# Designing a minibinder against a zinc-binding dehydrogenase

A binder must replace the water around exposed backbone and nonpolar side chains without stranding polar groups. The site on this zinc-binding dehydrogenase from Actinomycetes posed both problems, with strands offering backbone hydrogen bonds beside hydrophobic helix surfaces and glycine-rich loops.

Target sequence: MTTFGWNGAWAALRAVDTTHLAEIPADADLGAAATIPIAAGTALAALNRIGPLLGRRVLVTGATGGVGRFAVQLARLGGADVTAVTGNPGRNGDMLRDLGASEVVTTPGGTAAMGAVDGVVETVGGPTLVESFATLGRDGTLVAVGSASQKPATFAPDAFLSRPGQDNRSIATFFMPEAADIARGMGWLAQAAADGRIDPGIAWCSGWEDLGDAVSRLRERRLGGKAVATVDLPGVQED

Starting binder, 77 residues: SFSLEVEARGVPARVAIVLDDDTDDLTVVFLFPRRGRTYLLWFTVDLDEDRVEVVADVDDDDDDDVAFPFRLRLDLD

This is the structural model for those sequences.
């Protein structure tokens, strides 16, 4: 059953902050729109922190991940030249180029050499974050949006010394619930997904009854992308 | 085992559960109409939790104090 009420059990356990609410197009496709809030919203906010993208060079780490795949597409839509980092460029390279990457490398230091980029969307953390910082040029910003590796970032003693073309680099933290313009960005992202301007990477889409299988695949790391399970609730009239 | 119970009181809604290879969370997304507009409401649930119950209450300060309770119960055992 997709709807029901408990006798006397409707007491609130958690209130939802209105920062998790956004207006979207009236005819939005639920499957695509549902993929937007966390990953695409994070990618958009991170790119906005980097600044204007037109003509800029942007490095995206963890490029096949939830945030990374949106960051590649959104940076390209914003006019950037995008270098995508993936541990498996043989498997993922064609897909990442189709999403808008101009280069696909295995490490930040691949073809995106020192001083080569103006911004980094960093999702992996640890050694990848350290390597990515080294690729930033003058006035460049690395936005640390995730730490999928769960490894410490360790900088050599000279990592922050300025070199020609690399002055005034920065690392910015990110916490999506506090990002100032998320609600407005969400509406635009939902429309972009509905229009096919961004591909959310839905690998599996099904009705509610199959959600248990999707959860099992996720726990076994066999999902291969995003899974979306949907249901319509007709609205229960309150007694 | 896995069970999920969802209710929208007084307002028809469409609900999506979104799973991604990169996280231990799932995202619950509600799509619903209100006052001639369409909204998306979302929150995350940690897959490591055994049971989560959420009641969403949306108050927009537009001089109408409308409670909009969604009730969600996840049982991931």

All structures and binding effects here were computed and would need experimental confirmation. Each variant was built on and compared with the parent, the best design up to that point.

## Variant 1: L19->F and L76->F

Binder L19, in strand 2, lay against target helix residues A214, V215 and L218, while loop residue L76 grazed target R219. Put simply, the pair was predicted to bind about as tightly as the parent, and was not kept.

F19 additionally reached target L211, L223 and A227, and F76 met V215 and R219. Binder I17 and T38 lost contacts, however, which may have offset the added surface.

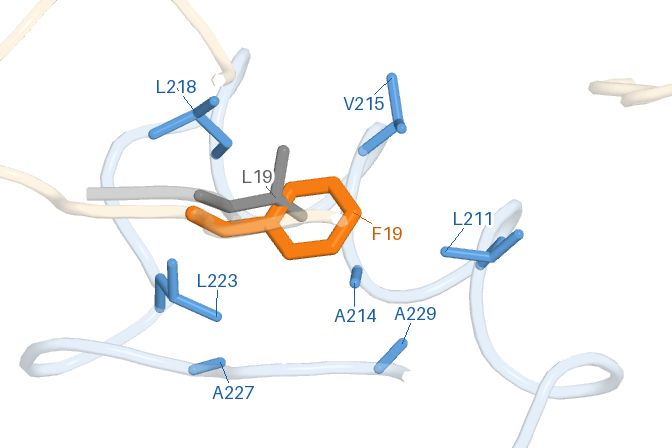
L19->F near target L211, A214, V215 and L218, with the old side chain gray, the new one orange and target residues blue. In every panel, a dashed line is a polar contact in that particular model; some don't hold up in repeat predictions, and the text doesn't count them.

## Variant 2: T23->W and T44->V

Binder loop residue T23 brushed target L218, and T44 in strand 4 rested on target I38. The binder bearing both substitutions performed like the parent in the prediction, so neither was retained.

W23 only skimmed target V67, L218 and R221, apparently burying little of its ring. V44, shaped much like threonine, preserved the I38 contact.

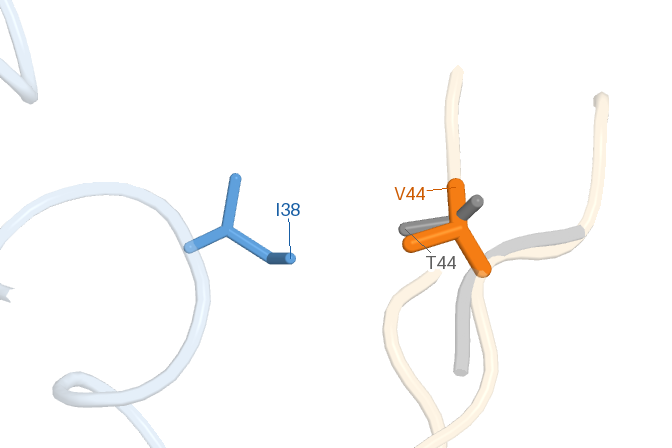
T44->V beside target I38.

## Variant 3: D21->N

Binder loop residue D21 hydrogen-bonded to the backbone of target L223, G224 and G225. D21->N had no appreciable effect on predicted binding and was dropped.

N21 retained only the interactions with L223. The fuller network and negative charge therefore seemed dispensable, perhaps because a neutral amide costs less to remove from water.

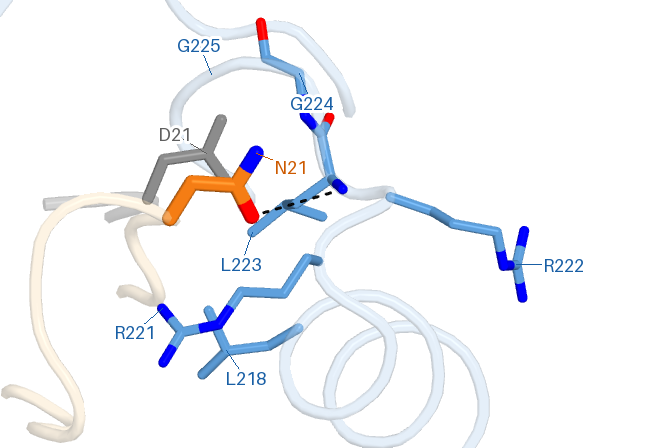
D21->N near target L223, G224 and G225.

## Variant 4: D20->Q

Binder D20, in strand 2, formed a salt bridge with target K226. The substitution left computed affinity about unchanged, and the parent stood.

Q20 hydrogen-bonded to the same lysine, and the binder settled into a different position. A neutral polar partner appeared sufficient for K226.

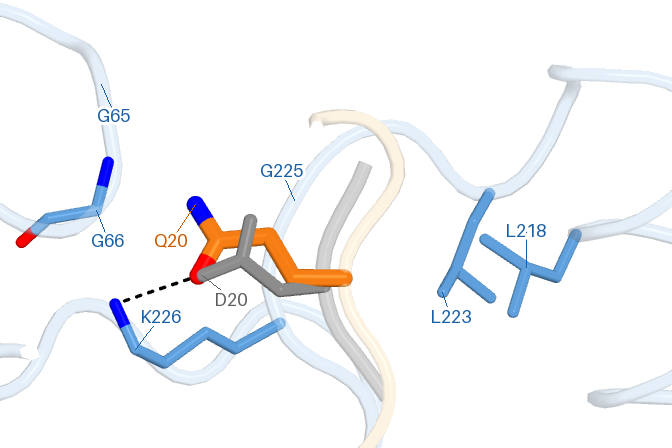
D20->Q near target K226 and G225.

## Variant 5: D22->Q

Binder loop residue D22 touched target G65 and hydrogen-bonded to the G66 backbone. With glutamine there, the binder was expected to hold the target much as before, and the change was discarded.

Q22 lost that bond and merely brushed target T64, G65 and G66. The bond probably contributed little net stability, since water can satisfy such groups too.

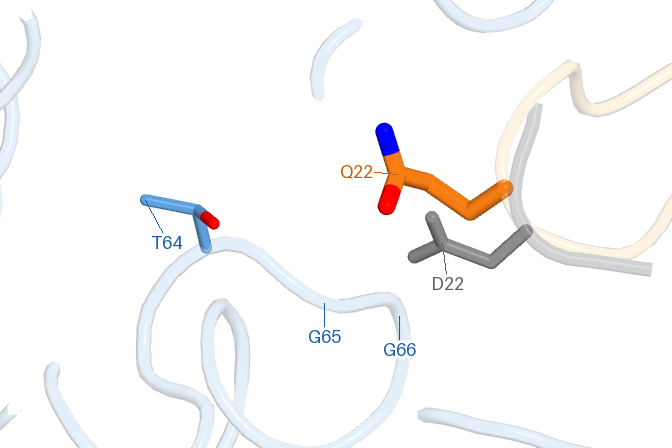
D22->Q beside target T64, G65 and G66.

## Variant 6: V15->A

Binder V15, in strand 2, contacted target W208 and L233 and made a backbone hydrogen bond with V231. The binder bearing V15->A outperformed the parent in the prediction and replaced it.

A15 kept the backbone bond and lay against target V231 and L233. The binder repositioned, bringing its L4, V6 and I17 onto V231, although its A8 and A13 lost backbone bonds to the target. The smaller side chain may have let its neighbors close around V231.

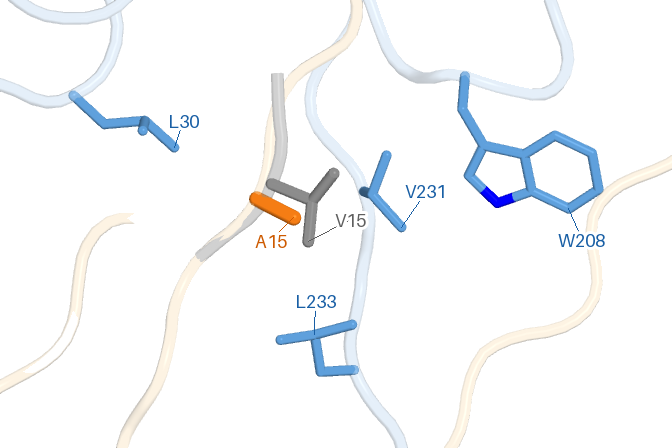
V15->A among target W208, V231 and L233.

## Variant 7: V6->L and L31->Q

Binder V6, in strand 1, now touched target V231 and L233, while L31 in strand 3 touched target I24 and L30. Together the substitutions had little effect on modelled binding and were not adopted.

L6 exchanged V231 for W208, and Q31 kept the leucine's partners. As the binder moved, its L4, A15 and I17 left V231, while A8 regained a backbone bond to target V236. These changes may have balanced out.

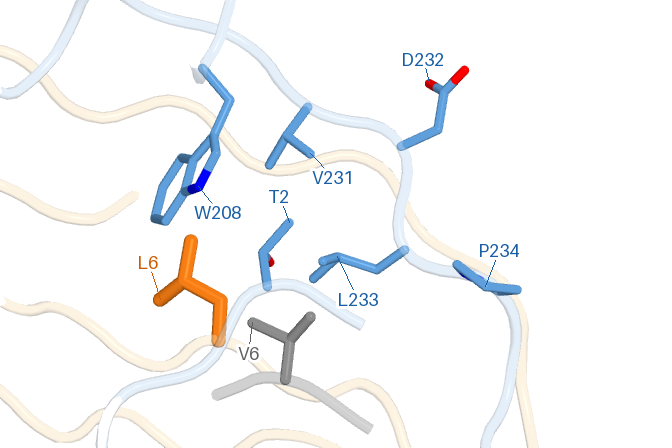
V6->L near target W208, V231 and L233.

## Variant 8: D59->P

Binder D59, in strand 5, had no persistent partner on the target. Proline there kept predicted affinity near the parent's and was not carried forward.

P59 grazed target V16, and binder L41 and V58 gained contacts with target V16 and L21, respectively. These additions were apparently too small to matter.

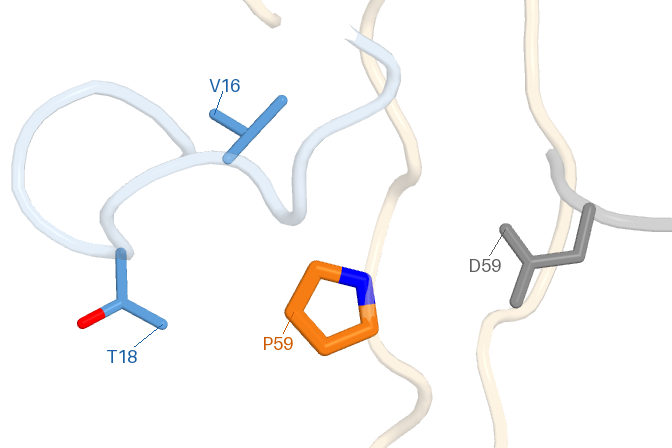
D59->P near target V16 and T18, with the old binder overlaid on the new pose.

## Variant 9: L40->M

Binder L40, in strand 4, sat among target I24, A33 and P37, its backbone hydrogen-bonded to A22. Put simply, L40->M was predicted to leave binding as tight as before, so leucine stayed.

M40 preserved these interactions and also reached target M186. The pocket seemed to accept either hydrophobic residue, with methionine's flexibility perhaps cancelling the value of its reach.

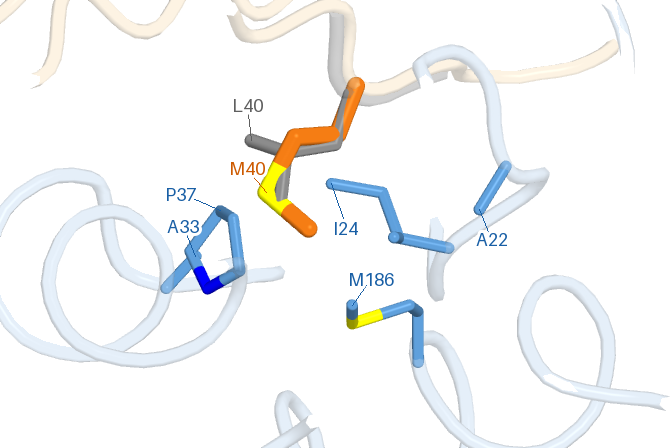
L40->M among target A22, I24, A33, P37 and M186.

## Variant 10: D59->E

This substitution lengthened binder D59, which made no lasting target contact. The binder bearing D59->E matched the parent in the calculation and was set aside.

E59 likewise found no partner, so exchanging one acid for another probably changed little.

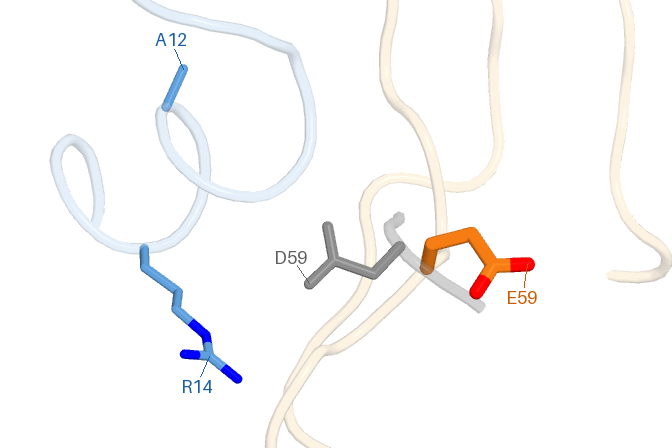
D59->E with target A12 and R14.

## Variant 11: D59->F and D61->P

Neither binder D59 nor D61, in the following loop, consistently touched the target. The two substitutions together improved predicted binding, and this variant became the parent.

F59 lightly touched target F4, while P61 remained out of contact, so the contacts explained little. Removing negative charges, adding an aromatic ring or stiffening the loop might have helped, but this variant could not separate those effects.

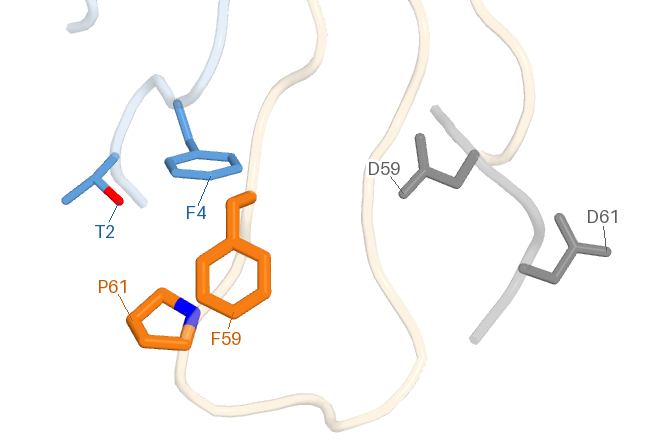
D59->F and D61->P with target T2 and F4, the old binder overlaid on the new pose.

## Variant 12: V66->R

Binder V66, in strand 6, did not engage the target. Arginine there raised computed affinity and was carried forward.

R66 did not engage it either, leaving the gain unexplained by contacts. A positive charge might have steadied the aspartate-rich stretch just before it in the binder.

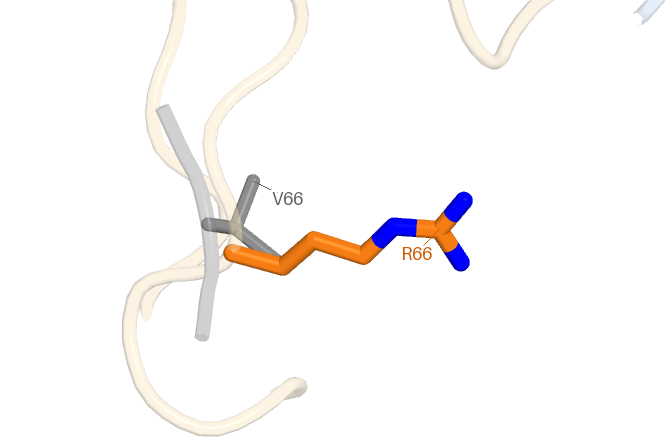
V66->R, with no target residue close enough to be drawn.

## Variant 13: F2->P and D57->G

Binder F2, in the N-terminal loop, covered target L211, G212 and V215, while D57 in strand 5 skimmed target L13. The variant was predicted to hold the target about as tightly as the parent and was not kept.

P2 only brushed target W208 and E209, and G57 still skimmed L13. Binder L76 moved onto target L211 and V58 onto L21, possibly compensating for the missing ring.

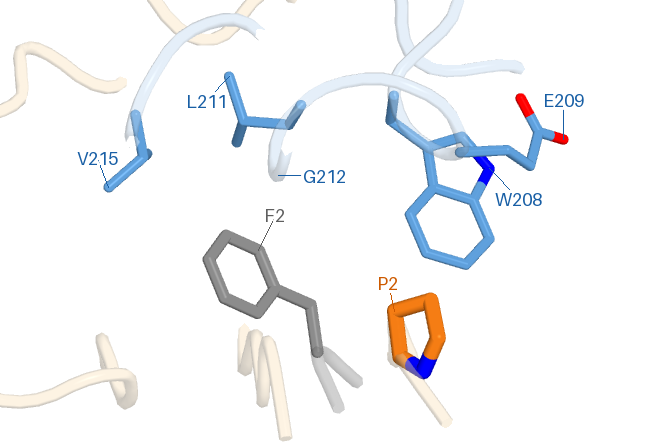
F2->P near target W208, E209, L211, G212 and V215.

## Variant 14: R9->H

Binder R9, in strand 1, had no regular contact with the target. The binder bearing R9->H underperformed the parent in the prediction, so arginine remained.

H9 also lacked a partner, and the contacts offered no explanation. Losing positive charge may have been unfavorable in such an acidic binder.

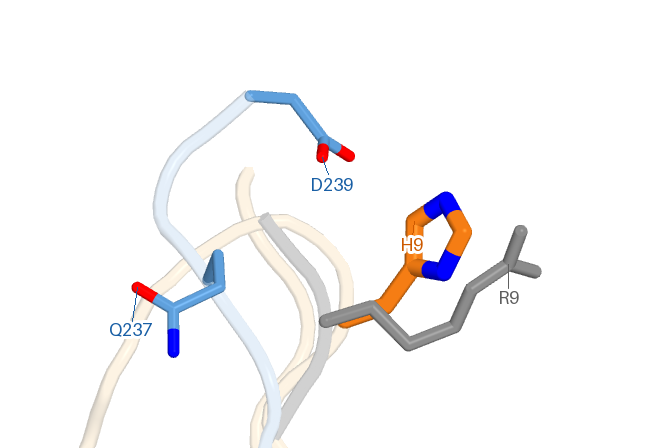
R9->H with target Q237 and D239.

## Variant 15: A13->V

Binder A13, in strand 2, made only glancing contact with target L233. A13->V greatly weakened predicted binding and was rejected.

V13 pressed more fully against L233. Elsewhere, binder L74 lost target L211, while L41 and F43 gained target H20 and F4, respectively. The branched side chain may have crowded this end of the strand, although the contacts did not clearly account for so large a loss.

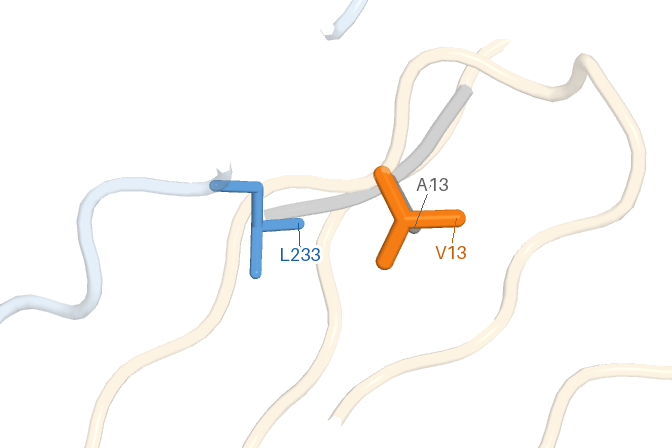
A13->V beside target L233.

## Variant 16: F59->D

This substitution restored the original aspartate at binder position 59, where F59 by now had no consistent target contact. It lowered computed affinity sharply, and phenylalanine was retained.

D59 found no partner either, and the binder changed position. With P61 and R66 still present, the comparison showed that F59 mattered in this background. Its role was probably indirect, perhaps supporting the binder's fold in a way aspartate could not.

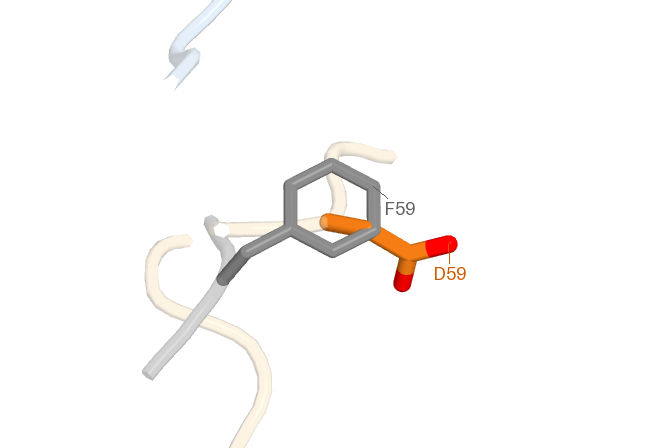
F59->D, with the old binder overlaid on the new pose and no target residue close enough to be drawn.

## The final design

The best design was variant 12, carrying V15->A, D59->F, D61->P and V66->R. It was predicted to bind far better than the starting design, with a confidently modelled interface.

Final sequence: SFSLEVEARGVPARAAIVLDDDTDDLTVVFLFPRRGRTYLLWFTVDLDEDRVEVVADVFDPDDDDRAFPFRLRLDLD

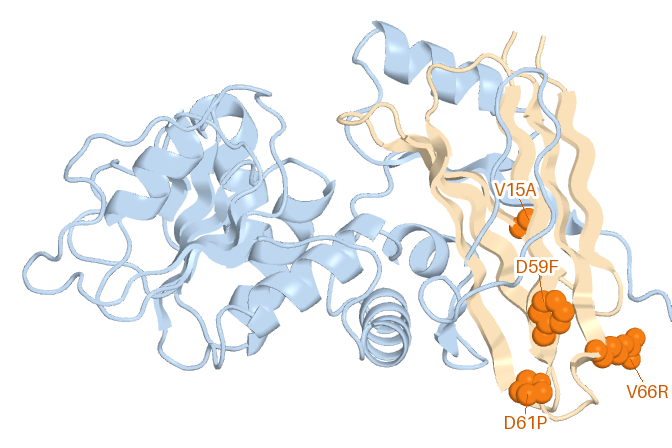
The final complex, with the target pale blue, the binder pale orange and side chains that differ from the start as orange spheres.

## What the target wants from a binder

The predictions favored a binder that paired with the target's strands in two places. Binder A15, I17 and L19 made backbone hydrogen bonds to target V231, A229 and A227, while T38, L40 and W42 bonded to target I24, A22 and H20.

Hydrophobic side chains surrounded these pairings. Binder L4 and V6 covered target V231; F2, I17, L19 and L74 met L211; and L40 and W42 lay against P37. Methionine was tolerated at binder position 40. The loop region called for polar groups, with binder D20 facing target K226 and D21 and D22 bonding to the backbone, though single amide replacements served about as well.

The predictions preferred small alanines at binder positions 13 and 15, beside the target's V231 and L233 strand. Away from direct contact, they favored phenylalanine at 59 and arginine at 9 and 66, while P61 was never tested alone. They argued most strongly against valine at 13 and a return to aspartate at 59, and also against histidine at 9. Larger side chains that simply reached more of the target brought no predicted gain.